Substitutions in a minibinder designed against fission yeast Sin1

The target is taken from stress-activated map kinase-interacting protein 1 (Sin1) of Schizosaccharomyces pombe, and its sequence is: GPGHMGSVSNAKAPTSALRALLEHKENSSQNGPLAENFACFCGHAESNALCLNIYFPSSECPSKPLFVELRCNVLVSEAIGYILLQYVNQQCVPPIEDEAQNPNYWNLRIVEDDGELDEDFPALDRVGPLCKFGFDAFALVKACPAQIKENQACYPFKSK

The starting design, a helical minibinder of 81 residues, has the sequence: MSALRRLIEEVEAEKNLSDEVLQYYLREIRKIMRYVPLSPRDKKIAKKAEKMLQVLRGTTPGARQKVHERYKRVMQGMLNQ

Predicted complex (target, then binder):
Amino acid sequence: GPGHMGSVSNAKAPTSALRALLEHKENSSQNGPLAENFACFCGHAESNALCLNIYFPSSECPSKPLFVELRCNVLVSEAIGYILLQYVNQQCVPPIEDEAQNPNYWNLRIVEDDGELDEDFPALDRVGPLCKFGFDAFALVKACPAQIKENQACYPFKSK
Amino acid sequence: MSALRRLIEEVEAEKNLSDEVLQYYLREIRKIMRYVPLSPRDKKIAKKAEKMLQVLRGTTPGARQKVHERYKRVMQGMLNQ
């Protein structure tokens, strides 16, 4: 059987804690592999959350960032997956094709104060905590085919 | 030679790229940006140096040498304009 099935199928009438668990399970199944792998990195309600403005140059509004809250110790690789999940969940335009709903198709890049890409910096290495850089903004950009291949070899992910 | 230029050149020559040394340089560039009157050109140079140091700090120690070589090229280019 699939390893993604929830643990409670014939539960008693829900309590507040059980209802919260069931709502989380329902949201995970609605979003598939992205949610199953990356929803856990949400920093909402954490006092030390890593709060970031994320620009999406490939979106309809490249100058308007999306605000995300991450757990403070997330790795760059984990942050990419969570950010991608937020783009999908918030139904940002244009919608991302199913194949590209895979963190390995994307990189984080350094931005200028106005959200434009800083051309002096390549994509961030995916290793290590994102918070250690000390920036409060980044851009999520499409990876080139060679980078996708390399990312997939190092960080396996199956969108299906 | 200005305090900004001296600090940038000190970072270029630095062999010890530990977290502690990088944090020291970050504090020093920030002091310059806060307390030293800088021309608009020098403000841009200082902001770039700070950003490069932040990237060095965020990079794992084993990967810092490559980022440090990029630091040298970018900053030398800016100082020589």

The site is made mostly of target loops. It combines a hydrophobic patch (Ile110, Phe121 and Phe135) with several acidic residues (Glu112, Asp118, Asp120 and Asp125) and a helical stretch bearing Lys132 and Phe133. The starting binder lays its third helix across the patch, with further contacts from its second and fourth helices and a connecting loop. Both the structures and the effect of each change on binding come from computation, not measurement. Each step is made on, and compared with, the best design so far, called the reference.

Step 1. Arg57Val, Arg70Lys and Val74Ile, made together in the binder, leave predicted binding about level. On the third helix, Val57 packs against the target's Lys132, whereas the arginine made a hydrogen bond to that residue's backbone. On the fourth, Lys70 keeps the hydrogen bond to the backbone of target Asp120 but no longer lies against Pro122, and Ile74 touches Asp120 as the valine did. Binder Val55 also loses contact with target Ile110. The substitutions may be individually neutral or may offset one another, and the starting design remains the reference.

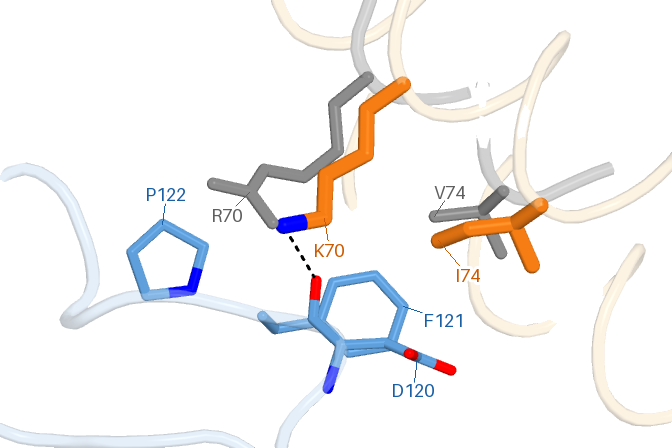
Arg70Lys and Val74Ile beside target Asp120, Phe121 and Pro122, with old side chains in gray, new ones in orange and target residues in blue. Dashes in these pictures mark polar contacts in a single prediction; the text follows the consensus of the predictions, so the two can differ.

Step 2. The combination of Lys51Trp, Gly58Tyr and Arg64Ser is predicted to impair binding severely. In the reference, the binder's Lys51 uses its whole length: the hydrocarbon portion rests on target Ile110, Phe121 and Phe135, while the amino group pairs with Glu112 and Asp118 and donates a hydrogen bond to the backbone of Val111. Tryptophan cannot supply that charge. Tyrosine adds bulk where Gly58 only grazes target Lys132 and Phe133, and serine removes a positive charge near Lys132. The variant cannot be placed reliably on the target, so its contacts are unknown, and the loss cannot be assigned to one substitution.

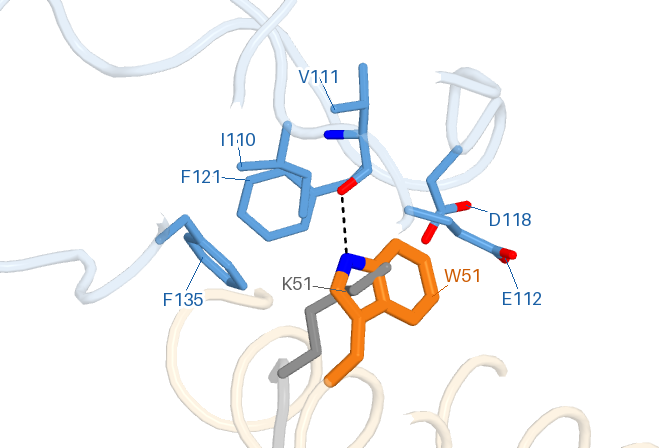
Lys51Trp among target Ile110, Val111, Glu112, Asp118, Phe121 and Phe135.

Step 3. With Lys48Arg, Val55Thr and Arg57Glu, all on the third helix, the design is inferior by the score. Arg48 preserves the salt bridges to target Asp118 and Asp120. Thr55 brings a hydroxyl group into the hydrophobic patch and retains Ile110 and Phe121, but not Phe135. Glu57 hardly reaches Lys132, forming no salt bridge in place of the lost backbone hydrogen bond. In addition, binder Lys51 leaves target Ile110, and binder Gln54 loses its hydrogen bond to the backbone of Gly134. This general loosening plausibly explains the result, though the share of each substitution is unknown.

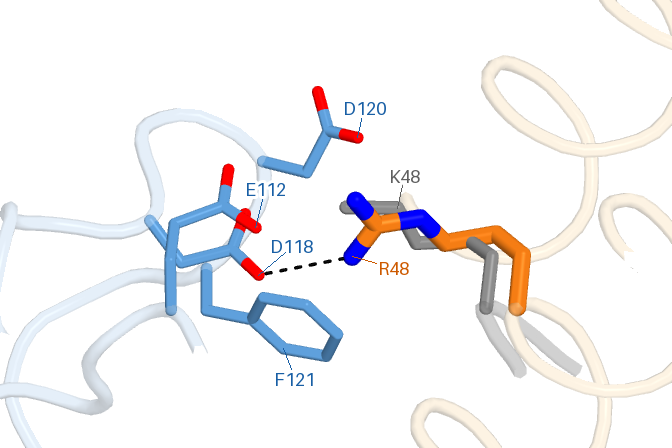
Lys48Arg with target Glu112, Asp118, Asp120 and Phe121.

Step 4. Gln54Phe alone produces a large predicted loss. The glutamine, on the binder's third helix, packs against target Phe135 and makes a hydrogen bond to the backbone of Gly134. The phenylalanine ring packs more widely, against Phe133, Gly134 and Phe135, but cannot form that bond. The extra nonpolar contact apparently does not compensate for leaving a backbone group without its partner.

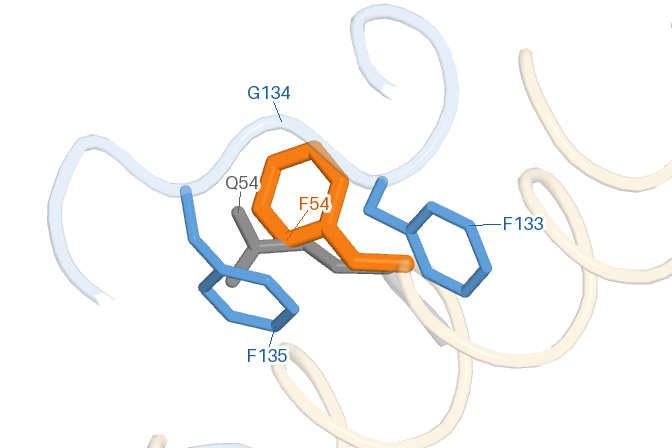
Gln54Phe next to target Phe133, Gly134 and Phe135.

Step 5. Introducing Gln54Leu, Gly58Gln and Arg64Phe gives a design that is far inferior by the score. No dependable arrangement of the complex emerges, so only the old contacts can guide interpretation. Leucine removes the amide that bonded to target Gly134, glutamine adds a side chain close to Lys132 and Phe133, and phenylalanine replaces the charge near Lys132 with a ring. Step 4 makes position 54 a suspect, but the other two may contribute.

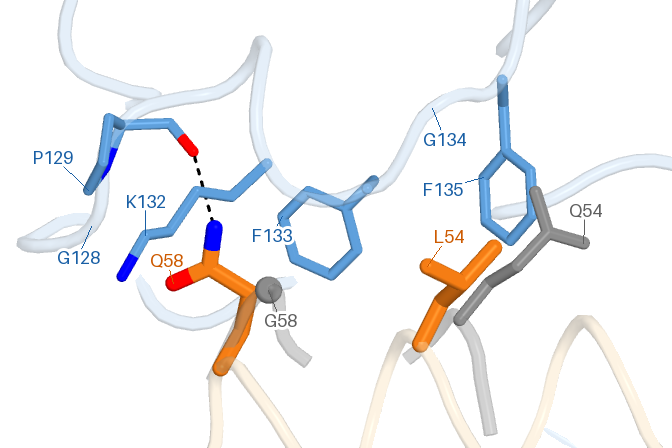
Gln54Leu and Gly58Gln near target Lys132, Phe133, Gly134 and Phe135.

Step 6. Gln54Val is predicted to impair binding greatly. Valine still touches target Phe135, but the hydrogen bond to Gly134 disappears, as does the one between binder Arg57 and the backbone of target Lys132. Since a small nonpolar side chain fares poorly, as a large one does, excess bulk is unlikely to be the common cause. The missing polar group fits both results.

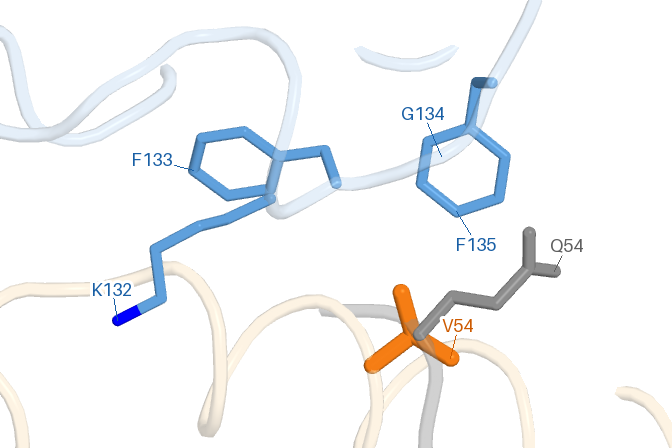
Gln54Val with target Lys132, Phe133, Gly134 and Phe135.

Step 7. Predicted binding is essentially unchanged by Arg57Lys. The lysine keeps the positive charge but only brushes target Lys132, giving up the hydrogen bond to its backbone, and binder Lys51 no longer packs on target Ile110. Neither contact seems essential, which suggests that hydrogen bonds to this stretch of backbone differ in value. The reference keeps its arginine.

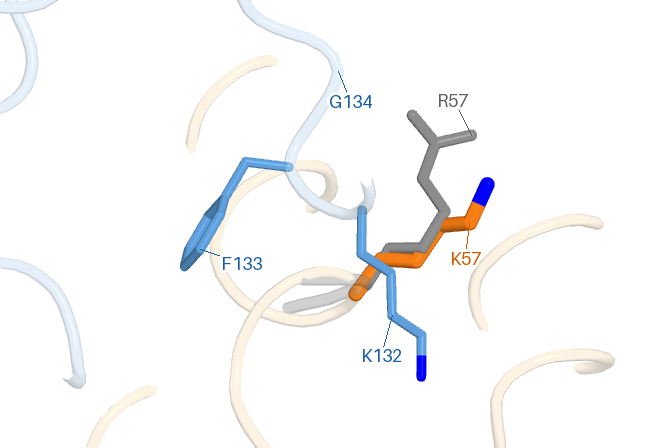
Arg57Lys beside target Lys132, Phe133 and Gly134.

Step 8. Gln54Asn brings a clear predicted loss. Asparagine offers the same amide as glutamine on a side chain one carbon shorter. It maintains the packing on target Phe135 but makes no hydrogen bond to Gly134, presumably because it cannot reach. The penalty is smaller than with phenylalanine or valine, but polarity alone does not appear to suffice.

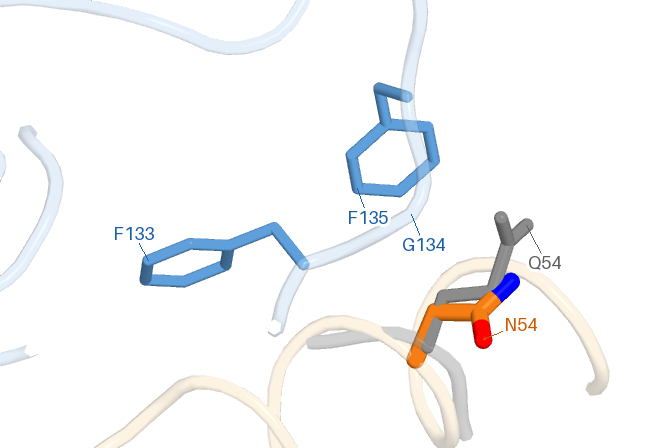
Gln54Asn facing target Phe133, Gly134 and Phe135.

Step 9. By the score, Arg70His is neither superior nor inferior to the reference. From the fourth helix, histidine reproduces both of the arginine's contacts, the hydrogen bond to the backbone of target Asp120 and the packing on Pro122. Elsewhere, binder Gln54 gains a hydrogen bond to the backbone of Phe133, while Lys51 loses contact with Ile110. Position 70 thus seems to need a hydrogen bond donor more than a full positive charge. The substitution is not retained.

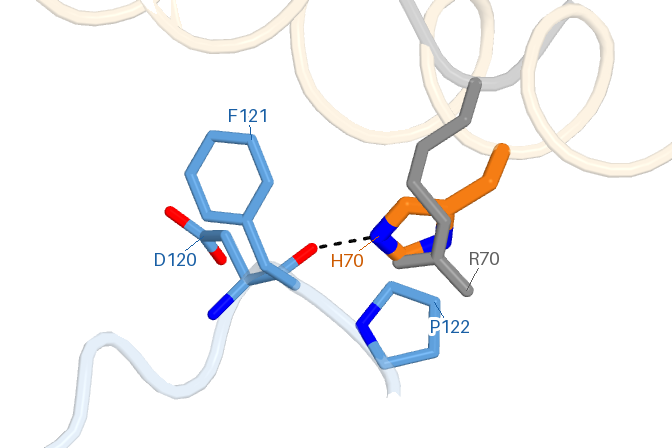
Arg70His against target Asp120, Phe121 and Pro122.

Step 10. A large predicted loss follows from Gly58Trp. The glycine, late in the third helix, makes only glancing contact with target Lys132 and Phe133, which could suggest room to fill. With tryptophan there, however, no credible bound position is found. The likely reading is that the helix passes too close to the target to admit so large a ring.

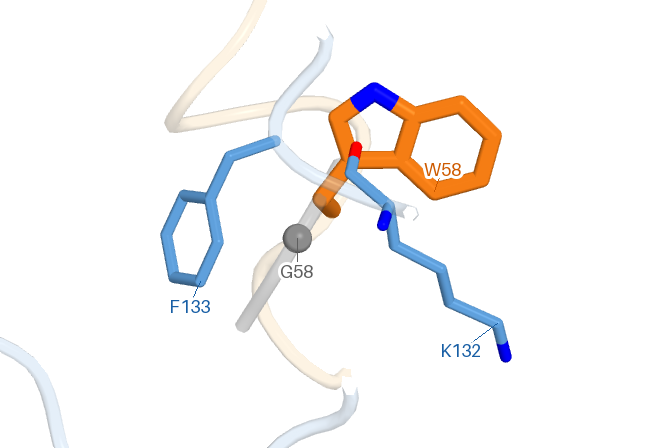
Gly58Trp by target Lys132 and Phe133.

Step 11. Gly58Glu is predicted to impair binding heavily. A carboxylate could in principle pair with the nearby target Lys132, but the modelled complex is too uncertain for any contact to be read. That an acidic and an aromatic side chain both do so badly points to a lack of space. Crowding at position 58 may also have contributed in steps 2 and 5.

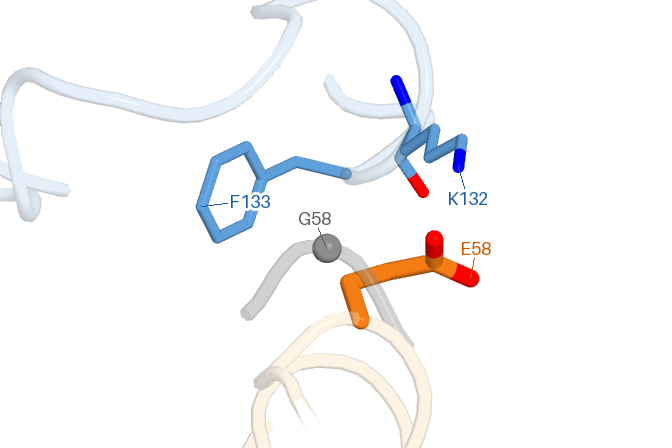
Gly58Glu in the vicinity of target Lys132 and Phe133.

Step 12. Ala63Asn yields a predicted gain. The alanine, on the binder's fourth helix, has no persistent contact with the target, whereas the asparagine makes a hydrogen bond to Asp125, a natural partner for an amide donor. Binder Thr59 now packs against the same aspartate, and Gln54 gains a hydrogen bond to the backbone of target Phe133. The benefit probably comes from extending the interface without disturbing its centre. This design becomes the reference.

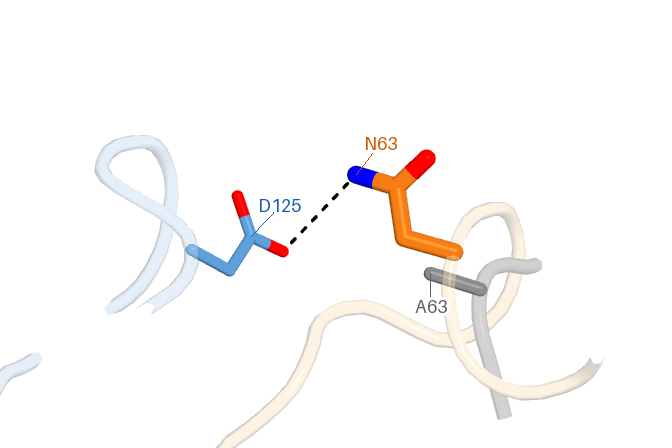
Ala63Asn and target Asp125.

Step 13. Against the new reference, Gln54Thr is far inferior by the score. Threonine packs on target Phe133 and Phe135 but does not reproduce the glutamine's hydrogen bond to the Phe133 backbone. Its hydroxyl group lies close to the binder's own main chain and is probably too distant. Every replacement at position 54 with a readable structure has lost the backbone bond, consistent with a need for both length and a polar tip.

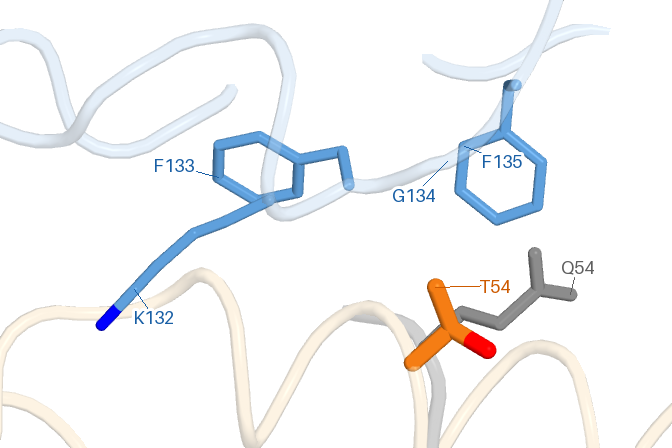
Gln54Thr alongside target Lys132, Phe133, Gly134 and Phe135.

Step 14. Met52Trp is predicted to improve binding. The methionine, on the third helix, touches only target Phe121, while the broad indole ring covers Asp120, Phe121 and Pro122. Aromatic rings pack well against both phenylalanine and proline, and here there seems to be room to add surface without sacrificing a hydrogen bond. Trp52 joins Asn63 in the reference.

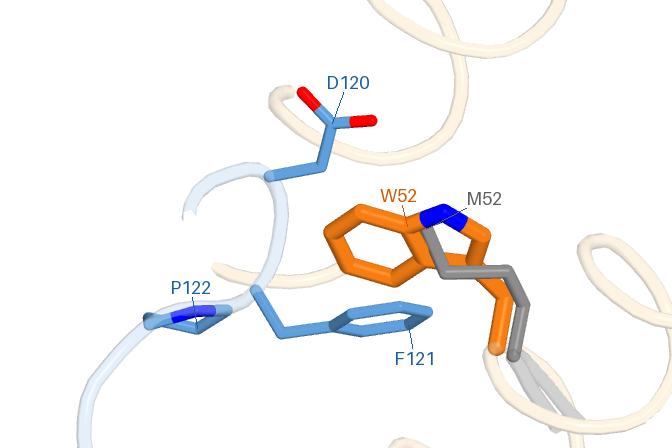
Met52Trp with target Asp120, Phe121 and Pro122.

Step 15. Arg64Gln makes no appreciable difference to predicted binding. The arginine, on the fourth helix, sits near the like charge of target Lys132, and glutamine removes that pairing without forming a lasting contact of its own. Any repulsion is probably weak, perhaps because both side chains are flexible. Arg64 stays in the reference.

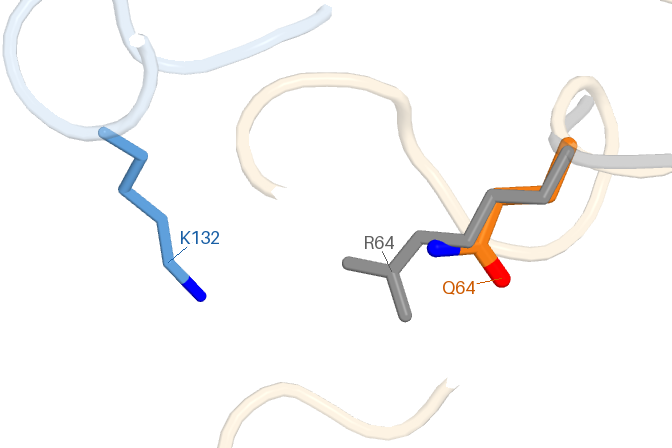
Arg64Gln near target Lys132.

Step 16. Glu12Met, Glu50Leu and Arg57Tyr together make the design superior by the score. Tyr57 exchanges the hydrogen bond to the backbone of target Lys132 for packing against that residue, whose long hydrocarbon chain suits an aromatic ring. Binder Lys48 also gains packing on target Asp120. Positions 12 and 50, on the first and third helices, have no steady target contact before or after. Tyrosine is the most direct explanation, but it is not tested alone, and removing two negative charges could matter against an acidic site. All three substitutions are kept.

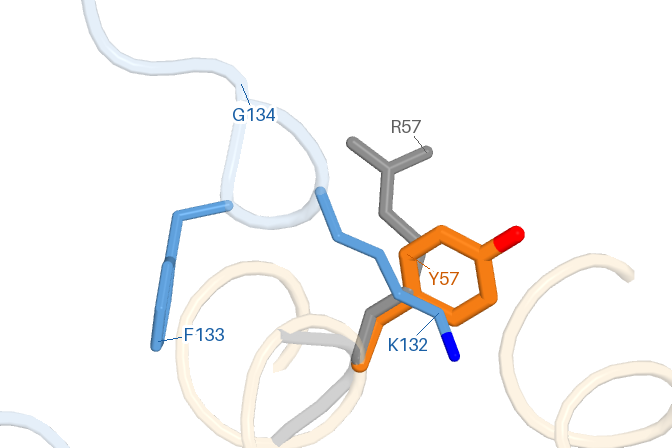
Arg57Tyr beside target Lys132, Phe133 and Gly134.

The best design overall is that of step 16, carrying Glu12Met, Glu50Leu, Met52Trp, Arg57Tyr and Ala63Asn. It is far superior to the starting design by the score, and its interface is predicted with confidence. Its sequence is: MSALRRLIEEVMAEKNLSDEVLQYYLREIRKIMRYVPLSPRDKKIAKKALKWLQVLYGTTPGNRQKVHERYKRVMQGMLNQ

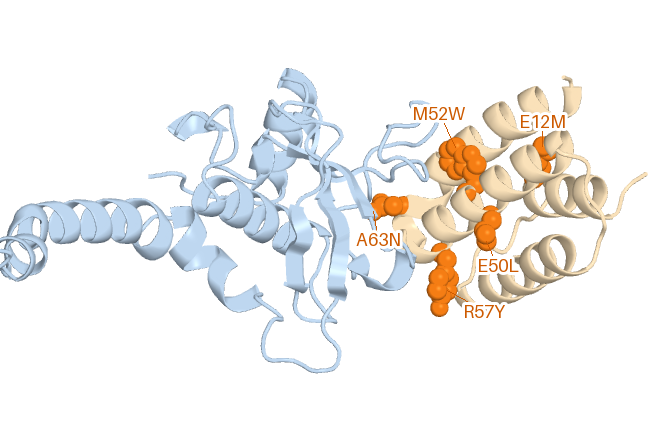
The whole final complex, with the target in pale blue, the binder in pale orange and the side chains that differ from the start as orange spheres.

The predictions favor a binder whose third helix covers the target's Ile110, Phe121 and Phe135 with Val55 and the hydrocarbon portion of Lys51, while a large aromatic residue at 52 extends over Asp120 and Pro122. Charge is matched around this core: Lys51 pairs with target Glu112, Lys48 with Asp118 and Asp120, and binder Asp19 with target Lys132. These pairings and Val55 persist in the best model, although none is tested in isolation.

The clearest predicted preferences are for glutamine at binder position 54, long enough to bond to the target backbone at Phe133 or Gly134, and for glycine at 58. An amide at 63 is favored for engaging target Asp125, which binder Thr59 and Thr60 also contact in the best design. Position 70 accepts either arginine or histidine as a donor to the Asp120 backbone, position 64 tolerates losing its charge, and position 57 can trade its hydrogen bond for packing on Lys132, with tyrosine in the best combination. The changes to avoid, on these predictions, are shorter or nonpolar side chains at 54 and added bulk at 58.